User: A methionine on a helix of acylphosphatase, from Euteleostomi, lies amid the site covered by a 94-residue minibinder. How does the binder meet it?

Target: MCVQRVVLLCFVLTMSDGGSAGTQLLSVDFEIFGHVQGVCFRMYTQKQGLQLGLVGWVKNTYSGTVVGQLQGPAPLVEDMKLWLSREGSPSSRISRASFSNQRSIDRLELCGFTTRF

Starting binder: SEAIERNYSKVQKLFLKVKKEKSKRDIRRGVRKIKRLIRKAGKKFKMEKDAEEYARKLDELVEESLGSGNFDKHKFLNRLEGIIDRLFLKIIMN

Modelled complex:
């Protein structure tokens, strides 16, 4: 709750700082390694993404990792990358987070933030 | 919270046991145990109405999958895990 309001305020302040790239939209793919399956990681990722106002998706792989895609304003995407790298679900243990295919986009290409099964 | 994750872990362990079962009878027994834990979680997290809805979804899955001669275990297990995970997603989002 409070984190979402602070991030929104920072986003607004970034937009007013003389045209910084803070309003740039990004798309990034991720893969998260560690003890990240069977600990609700996907569900908490969806909750976090929705709280930050990002769009995307997340799912388990058969190789034991969690993968997905994030899209939204660059500062919020960076916040989500930090969360995926450092926090995750309460019982998860993240050994590595890999981010790929990061690119600037003109408009969001996905709707909502969903858990895929 | 950690309580939600502990309950999810218990259900996940039962799901993995069902994954190893070979007979329809033992699969049905495993699903009944999963339903019991889902109802307990529903009571604990004040999601009893949702837990009953998802228990009905498990019953429908079992009848649809095991009530015919064409049992596709892989498809059944994917759907079973999906029902479990969607309930816990709903609990976490509440």
């Amino acid at each position: 709750m409070c984190v979402q309001r602070v991030v929104l305020l920072c986003f607004v302040l970034t937009m007013s700082d003389g045209g910084s790239a803070g309003t740039q939209l990004l798309s990034v793919d991720f893969e998260i390694f560690g003890h990240v399956q069977g600990v609700c990681f996907r569900m908490y990722t969806q909750k976090q993404g929705l709280q930050l106002g990002l769009v995307g998706w997340v799912k388990n792989t058969y190789s034991g990792t969690v993968v997905g895609q994030l899209q939204g304003p660059a500062p919020l995407v960076e916040d989500m990358k930090l969360w995926l790298s450092r926090e995750g679900s309460p019982s998860s243990r993240i050994s590595r987070a890999s981010f790929s295919n990061q690119r600037s986009i003109d408009r969001l290409e996905l709707c909502g933030f969903t858990t895929r099964f | 919270s950690e309580a939600i994750e502990r309950n999810y872990s218990k259900v996940q362990k039962l799901f993995l046991k069902v994954k190893k079962e070979k007979s329809k009878r033992d699969i049905r027994r495993g699903v009944r145990k999963i339903k019991r834990l889902i109802r307990k979680a529903g009571k604990k997290f004040k999601m009893e109405k949702d837990a009953e809805e998802y228990a009905r979804k498990l019953d429908e899955l079992v009848e649809e999958s095991l009530g015919s001669g064409n049992f596709d275990k892989h498809k059944f297990l994917n759907r079973l895990e999906g029902i479990i995970d969607r309930l816990f997603l709903k609990i976490i989002m509440n």

Expert: The binder surrounds that residue, Met43, with Tyr8 from helix 1 and Asp85, Leu89 and Ile92 from helix 4. All structures and outcomes here are computed, not measured, and reflect how a computational model rates the predicted interface. Each candidate is compared with the reference, the best design so far.

User: What does changing the binder's glutamate 81 to aspartate do?

Expert: Glu81, on helix 4, has no stable contact with the target. The candidate ranks lower. The model cannot place it reliably, and the contacts offer no explanation.

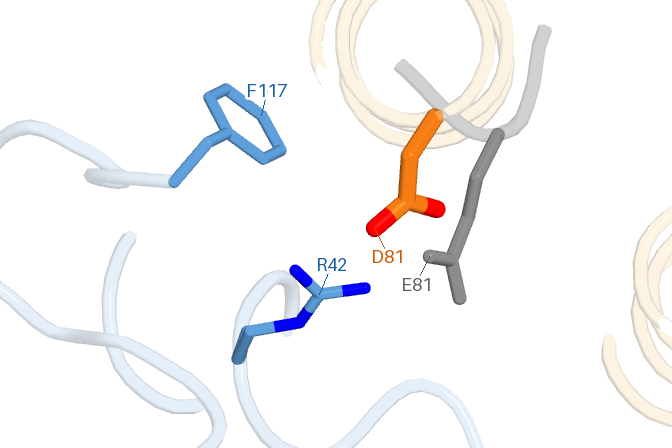
Glutamate 81 to aspartate near target Arg42 and Phe117, with the old side chain gray, the new one orange and target residues blue. Throughout, dashed lines are the polar contacts of just the one model drawn; a bond that most other predictions lack is treated as absent in the text.

User: And glutamate 5 to methionine, on helix 1?

Expert: Glu5 rests against the target's Cys40, Tyr44, Pro90 and Ser91, hydrogen bonding to Ser91's backbone and side chain. This change ranks far lower, with no dependable binding geometry. Methionine probably gives up those bonds while remaining just as bulky.

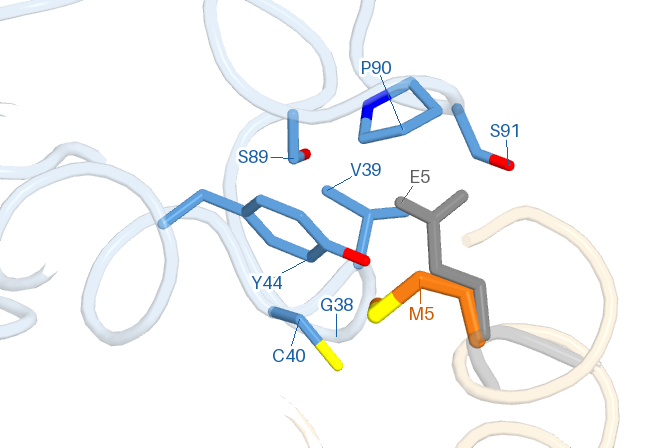
Glutamate 5 to methionine, overlaid on the reference pose beside target Cys40, Tyr44, Pro90 and Ser91.

User: What about arginine 86 to leucine?

Expert: From helix 4, Arg86 leans on the target's Phe117. Leucine ranks lower. Its placement is uncertain, but it may be too short to reach the ring.

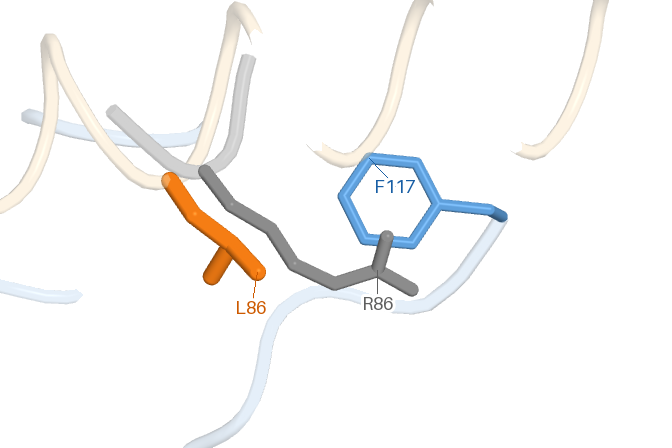
Arginine 86 to leucine beside target Phe117.

User: Tyrosine 8 to asparagine?

Expert: Tyr8 covers the target's Gly38, Cys40 and Met43. The candidate comes out lower and has no trustworthy pose. A small amide likely cannot replace the ring's broad surface.

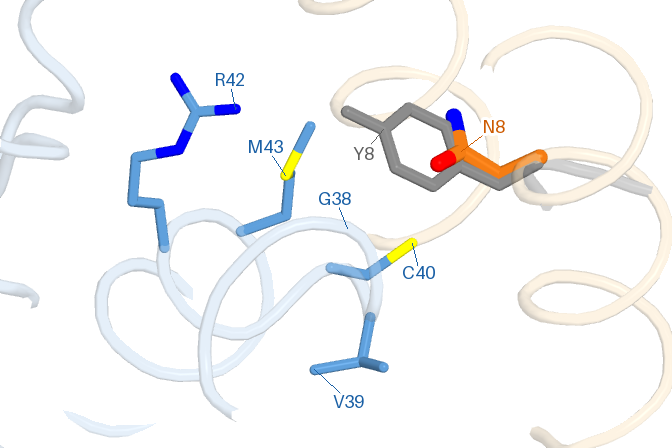
Tyrosine 8 to asparagine, overlaid on the reference pose near target Gly38, Cys40 and Met43.

User: How does glutamate 5 to phenylalanine fare?

Expert: Replacing the glutamate that bonds to target Ser91 with a ring ranks far lower. No reliable pose emerges; the ring cannot make those bonds and may be too large.

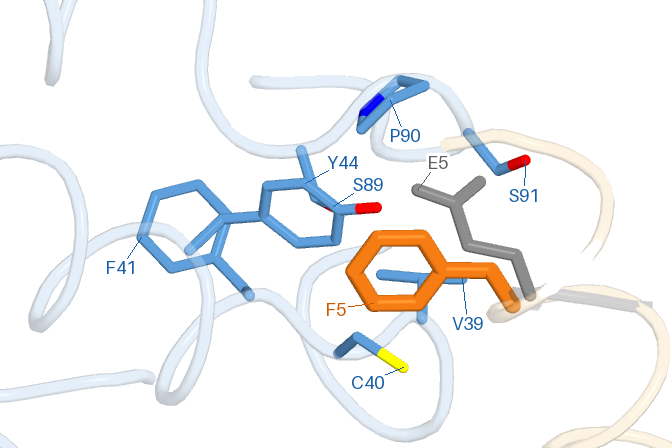
Glutamate 5 to phenylalanine, overlaid on the reference pose near target Cys40, Tyr44, Pro90 and Ser91.

User: And glutamate 5 to valine?

Expert: This also removes the hydrogen bonds to target Ser91. It ranks far higher and becomes the reference. Val5 nestles against the target's Val39, Cys40 and Pro90, and binder Ser9 gains a hydrogen bond to the backbone of target Gly38. A compact nonpolar group seems to let helix 1 settle against these loops.

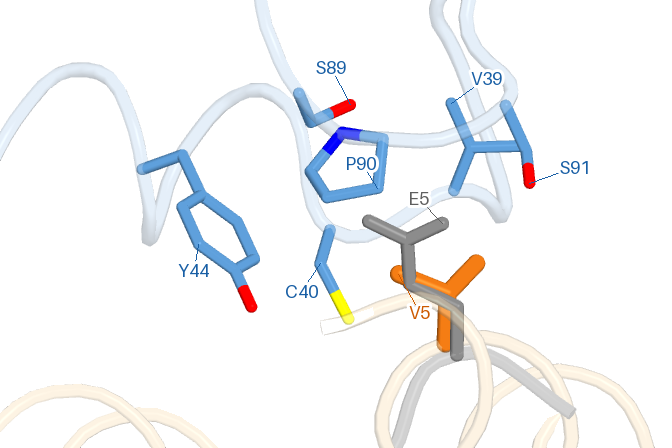
Glutamate 5 to valine among target Val39, Cys40, Pro90 and Ser91.

User: What happens with glutamate 81 to arginine?

Expert: In this reference, Glu81 just grazes the target's Arg42. Arginine ranks far lower, leaving the pose unresolved. Repulsion between positive charges is a plausible cause.

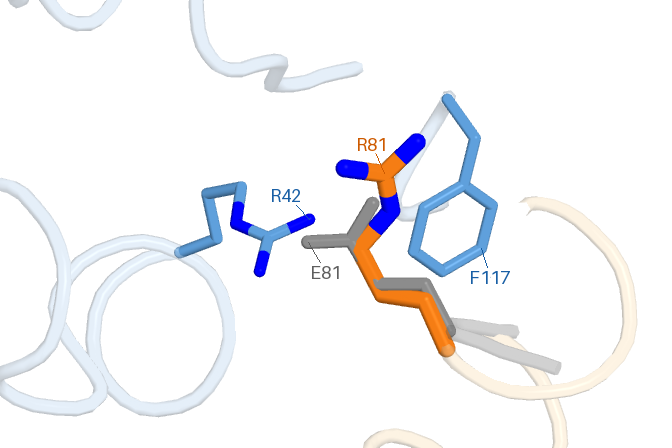
Glutamate 81 to arginine near target Arg42 and Phe117.

User: Valine 5 to isoleucine?

Expert: Val5 touches the target's Val39, Cys40 and Pro90. The candidate ranks far lower. Isoleucine keeps those neighbors and also reaches target Tyr44 and Ser91, so more contact need not help. Its extra carbon may crowd a tight space.

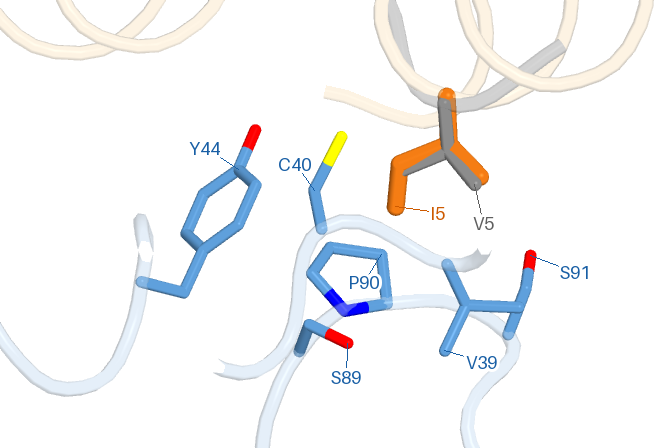
Valine 5 to isoleucine among target Val39, Cys40, Tyr44, Pro90 and Ser91.

User: What of leucine 89 to phenylalanine?

Expert: Leu89 lies on Met43 and Gln46 of the target helix. Phenylalanine ranks higher and is carried forward. It extends to target Lys47, probably covering the helix more fully. Elsewhere, binder Glu81 gains a salt bridge to target Arg42, while binder Arg86 leaves target Phe117 and binder Ile92 loses its backbone hydrogen bond to Lys47.

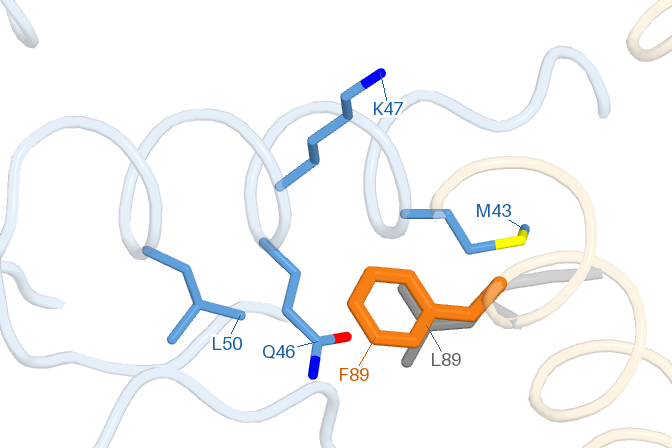
Leucine 89 to phenylalanine against target Met43, Gln46 and Lys47.

User: Serine 1 to isoleucine?

Expert: Ser1, in the binder's opening loop, hydrogen bonds through its backbone to target Tyr44. The change ranks far lower. Ile1 touches target Pro90 instead, suggesting that the larger side chain draws the terminus away from that bond.

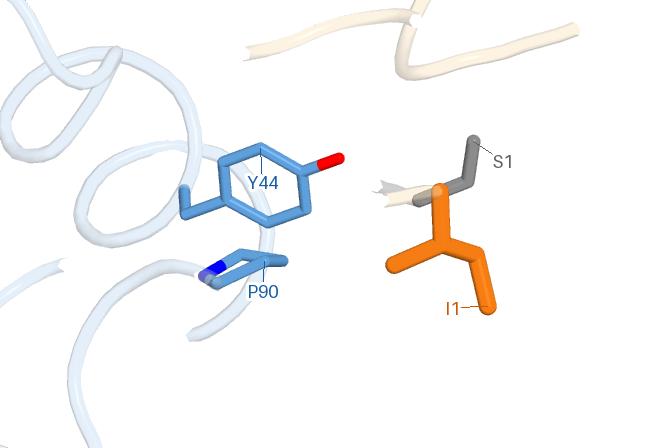
Serine 1 to isoleucine near target Tyr44 and Pro90.

User: How about isoleucine 4 to methionine?

Expert: Ile4, on helix 1, only brushes target Tyr44. Methionine places lower. It finds no lasting contact, although binder Ile92 regains its bond to target Lys47. These small shifts do not clearly explain the drop.

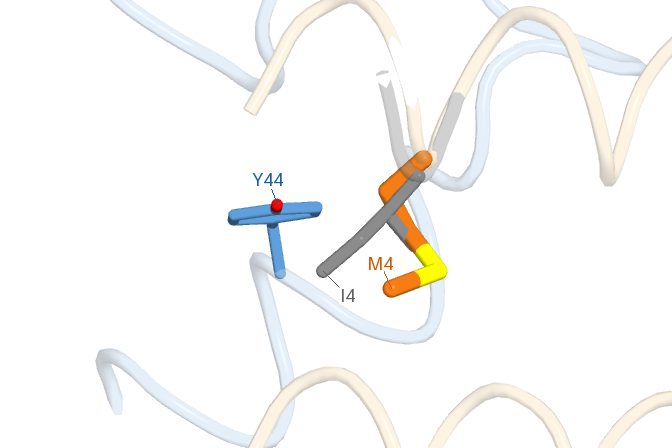
Isoleucine 4 to methionine near target Tyr44.

User: Valine 5 to phenylalanine?

Expert: Valine sits against target Val39, Cys40 and Pro90. The ring ranks far lower. It touches target Val39 and Ser91, and binder Ser1 and Ser9 lose their hydrogen bonds to target Tyr44 and Gly38. Its bulk likely pushes helix 1 out of position.

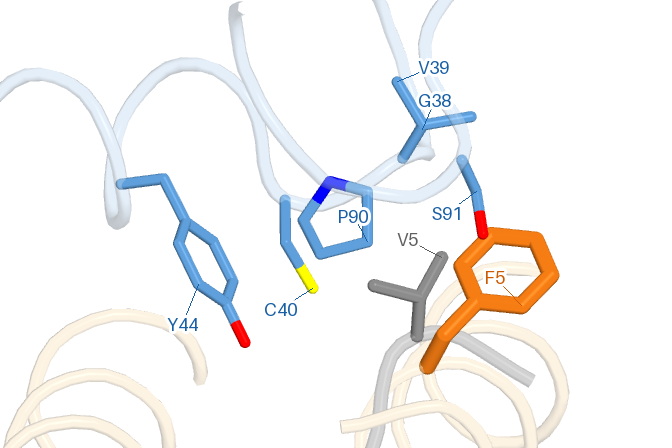
Valine 5 to phenylalanine among target Gly38, Val39, Tyr44 and Ser91.

User: And arginine 6 to lysine?

Expert: Arg6, on helix 1, makes no persistent target contact. The candidate ranks about level, so the reference stays. Lysine makes none either, which fits a swap of like charges outside the interface.

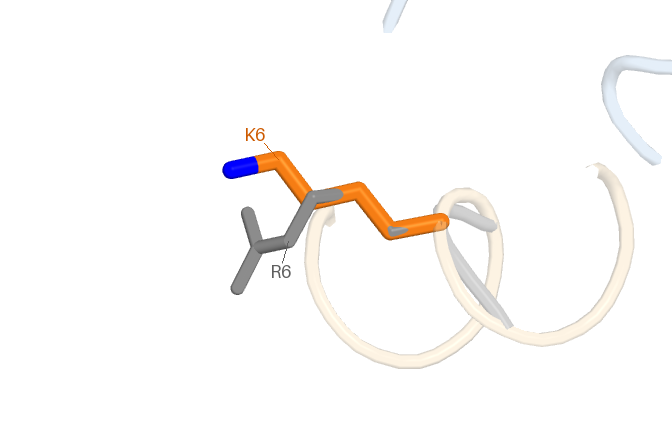
Arginine 6 to lysine, with no target residue close enough to draw.

User: What does phenylalanine 89 to arginine do?

Expert: Phe89 spans target Met43, Gln46 and Lys47. Arginine ranks far lower. It retains only Met43, and binder Glu81 loses its salt bridge to target Arg42. Binder Ile92 regains its bond to Lys47 and binder Met93 reaches Gln46, apparently without compensating. Lost ring packing and a positive charge near Lys47 may both matter.

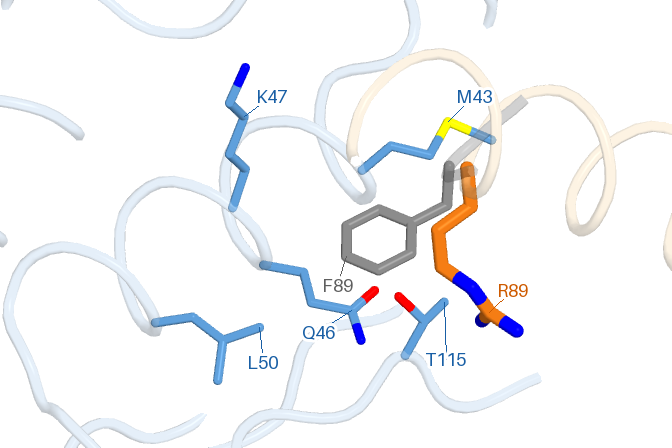
Phenylalanine 89 to arginine beside target Met43, Gln46 and Lys47.

User: What about glutamate 81 to aspartate on the current reference?

Expert: Glu81 now forms a salt bridge with target Arg42 and touches Phe117. Here aspartate ranks higher and joins the reference. It keeps both contacts, perhaps holding the charge in place with less flexibility. The same change ranks lower in the starting design, where Glu81 has no steady partner, so its value depends on the surrounding interface.

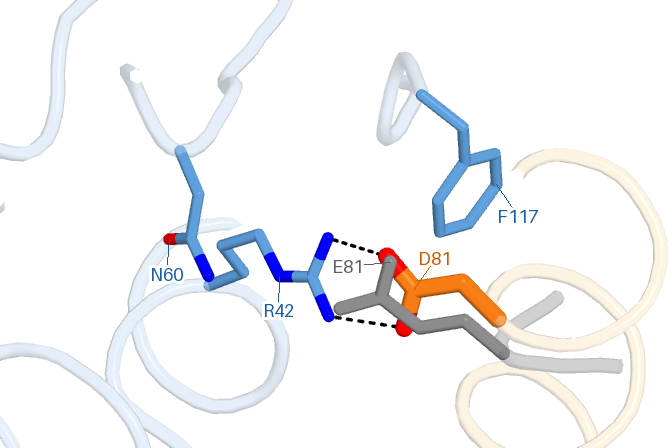
Glutamate 81 to aspartate near target Arg42, Asn60 and Phe117.

User: Glutamine 12 to tyrosine?

Expert: Gln12, on helix 1, contacts target Gly38. This candidate ranks higher and takes over as the reference. Tyr12 lies against target Gln37 and Gly38 and hydrogen bonds to Gln37, while binder Tyr8 picks up target Val39. A flat ring with a polar tip probably suits this loop, where glycine leaves the backbone exposed.

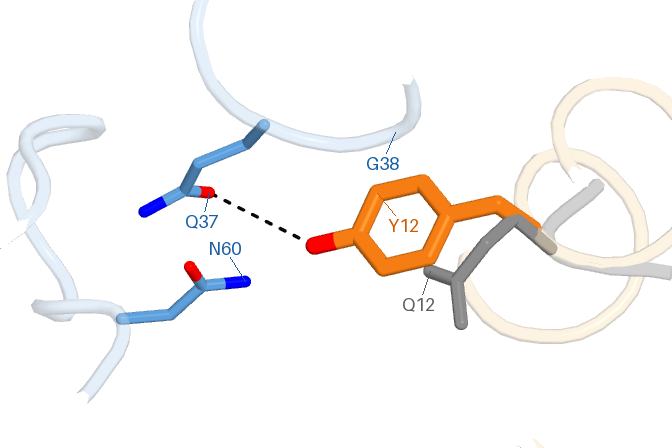
Glutamine 12 to tyrosine beside target Gln37 and Gly38.

User: And aspartate 85 to valine?

Expert: Asp85 makes a salt bridge with target Arg42 and touches Met43 and Phe117. The ranking is essentially unchanged, and aspartate stays. Valine keeps the packing without the bridge, and binder Tyr8 loses target Val39. The charge may be dispensable because binder Asp81 also pairs with Arg42.

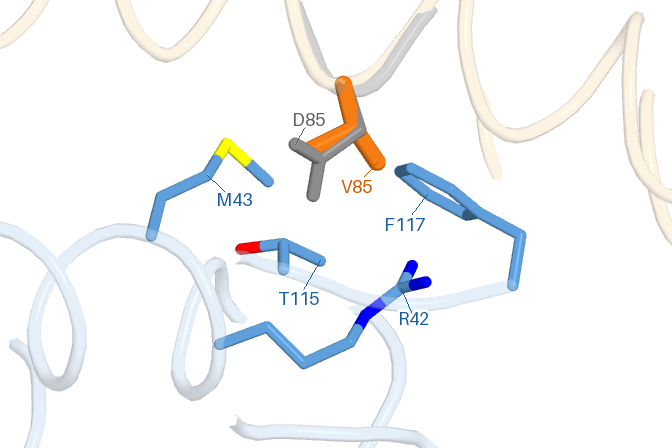
Aspartate 85 to valine among target Arg42, Met43 and Phe117.

User: Which design ranks highest overall?

Expert: The one combining glutamate 5 to valine, glutamine 12 to tyrosine, glutamate 81 to aspartate and leucine 89 to phenylalanine. It ranks far higher than the start, and its interface is predicted with confidence.

Its sequence: SEAIVRNYSKVYKLFLKVKKEKSKRDIRRGVRKIKRLIRKAGKKFKMEKDAEEYARKLDELVEESLGSGNFDKHKFLNRLDGIIDRLFFKIIMN

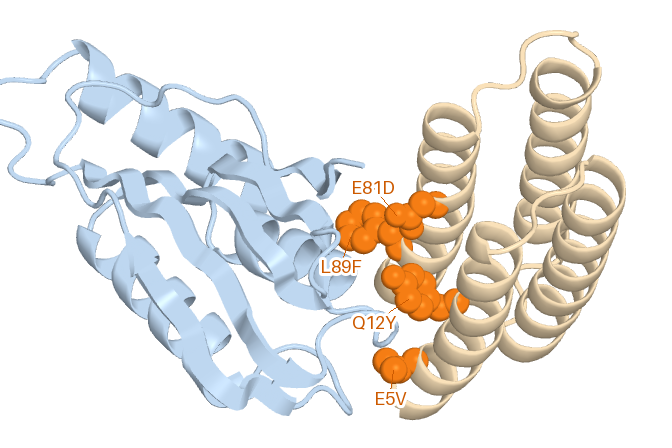
The whole final complex, with the target pale blue, the binder pale orange and side chains that differ from the start as orange spheres.

User: So what does this target want from a binder?

Expert: On helix 1, the predictions favor compact, nonpolar valine at position 5, against target Val39, Cys40 and Pro90. They favor tyrosines at 8 and 12 over the target's Gly38 loop, hydrogen bonding to Arg42 and Gln37 respectively, with binder Ser9 bonding to the loop's backbone.

On helix 4, they favor an aromatic ring at 89 across target Met43, Gln46 and Lys47 and, once position 81 reaches Arg42, a short acid there. Binder Phe88, Ile92 and Met93 add nonpolar packing along the target helix, and binder Asn78 meets target Phe117. Position 85 accepts aspartate or valine.

They disfavor larger nonpolar residues at 5, even isoleucine, and arginine at 81 or 89. Binder Ser1, Ile4, Tyr8 and Arg86 are each preferred to the single alternative tried.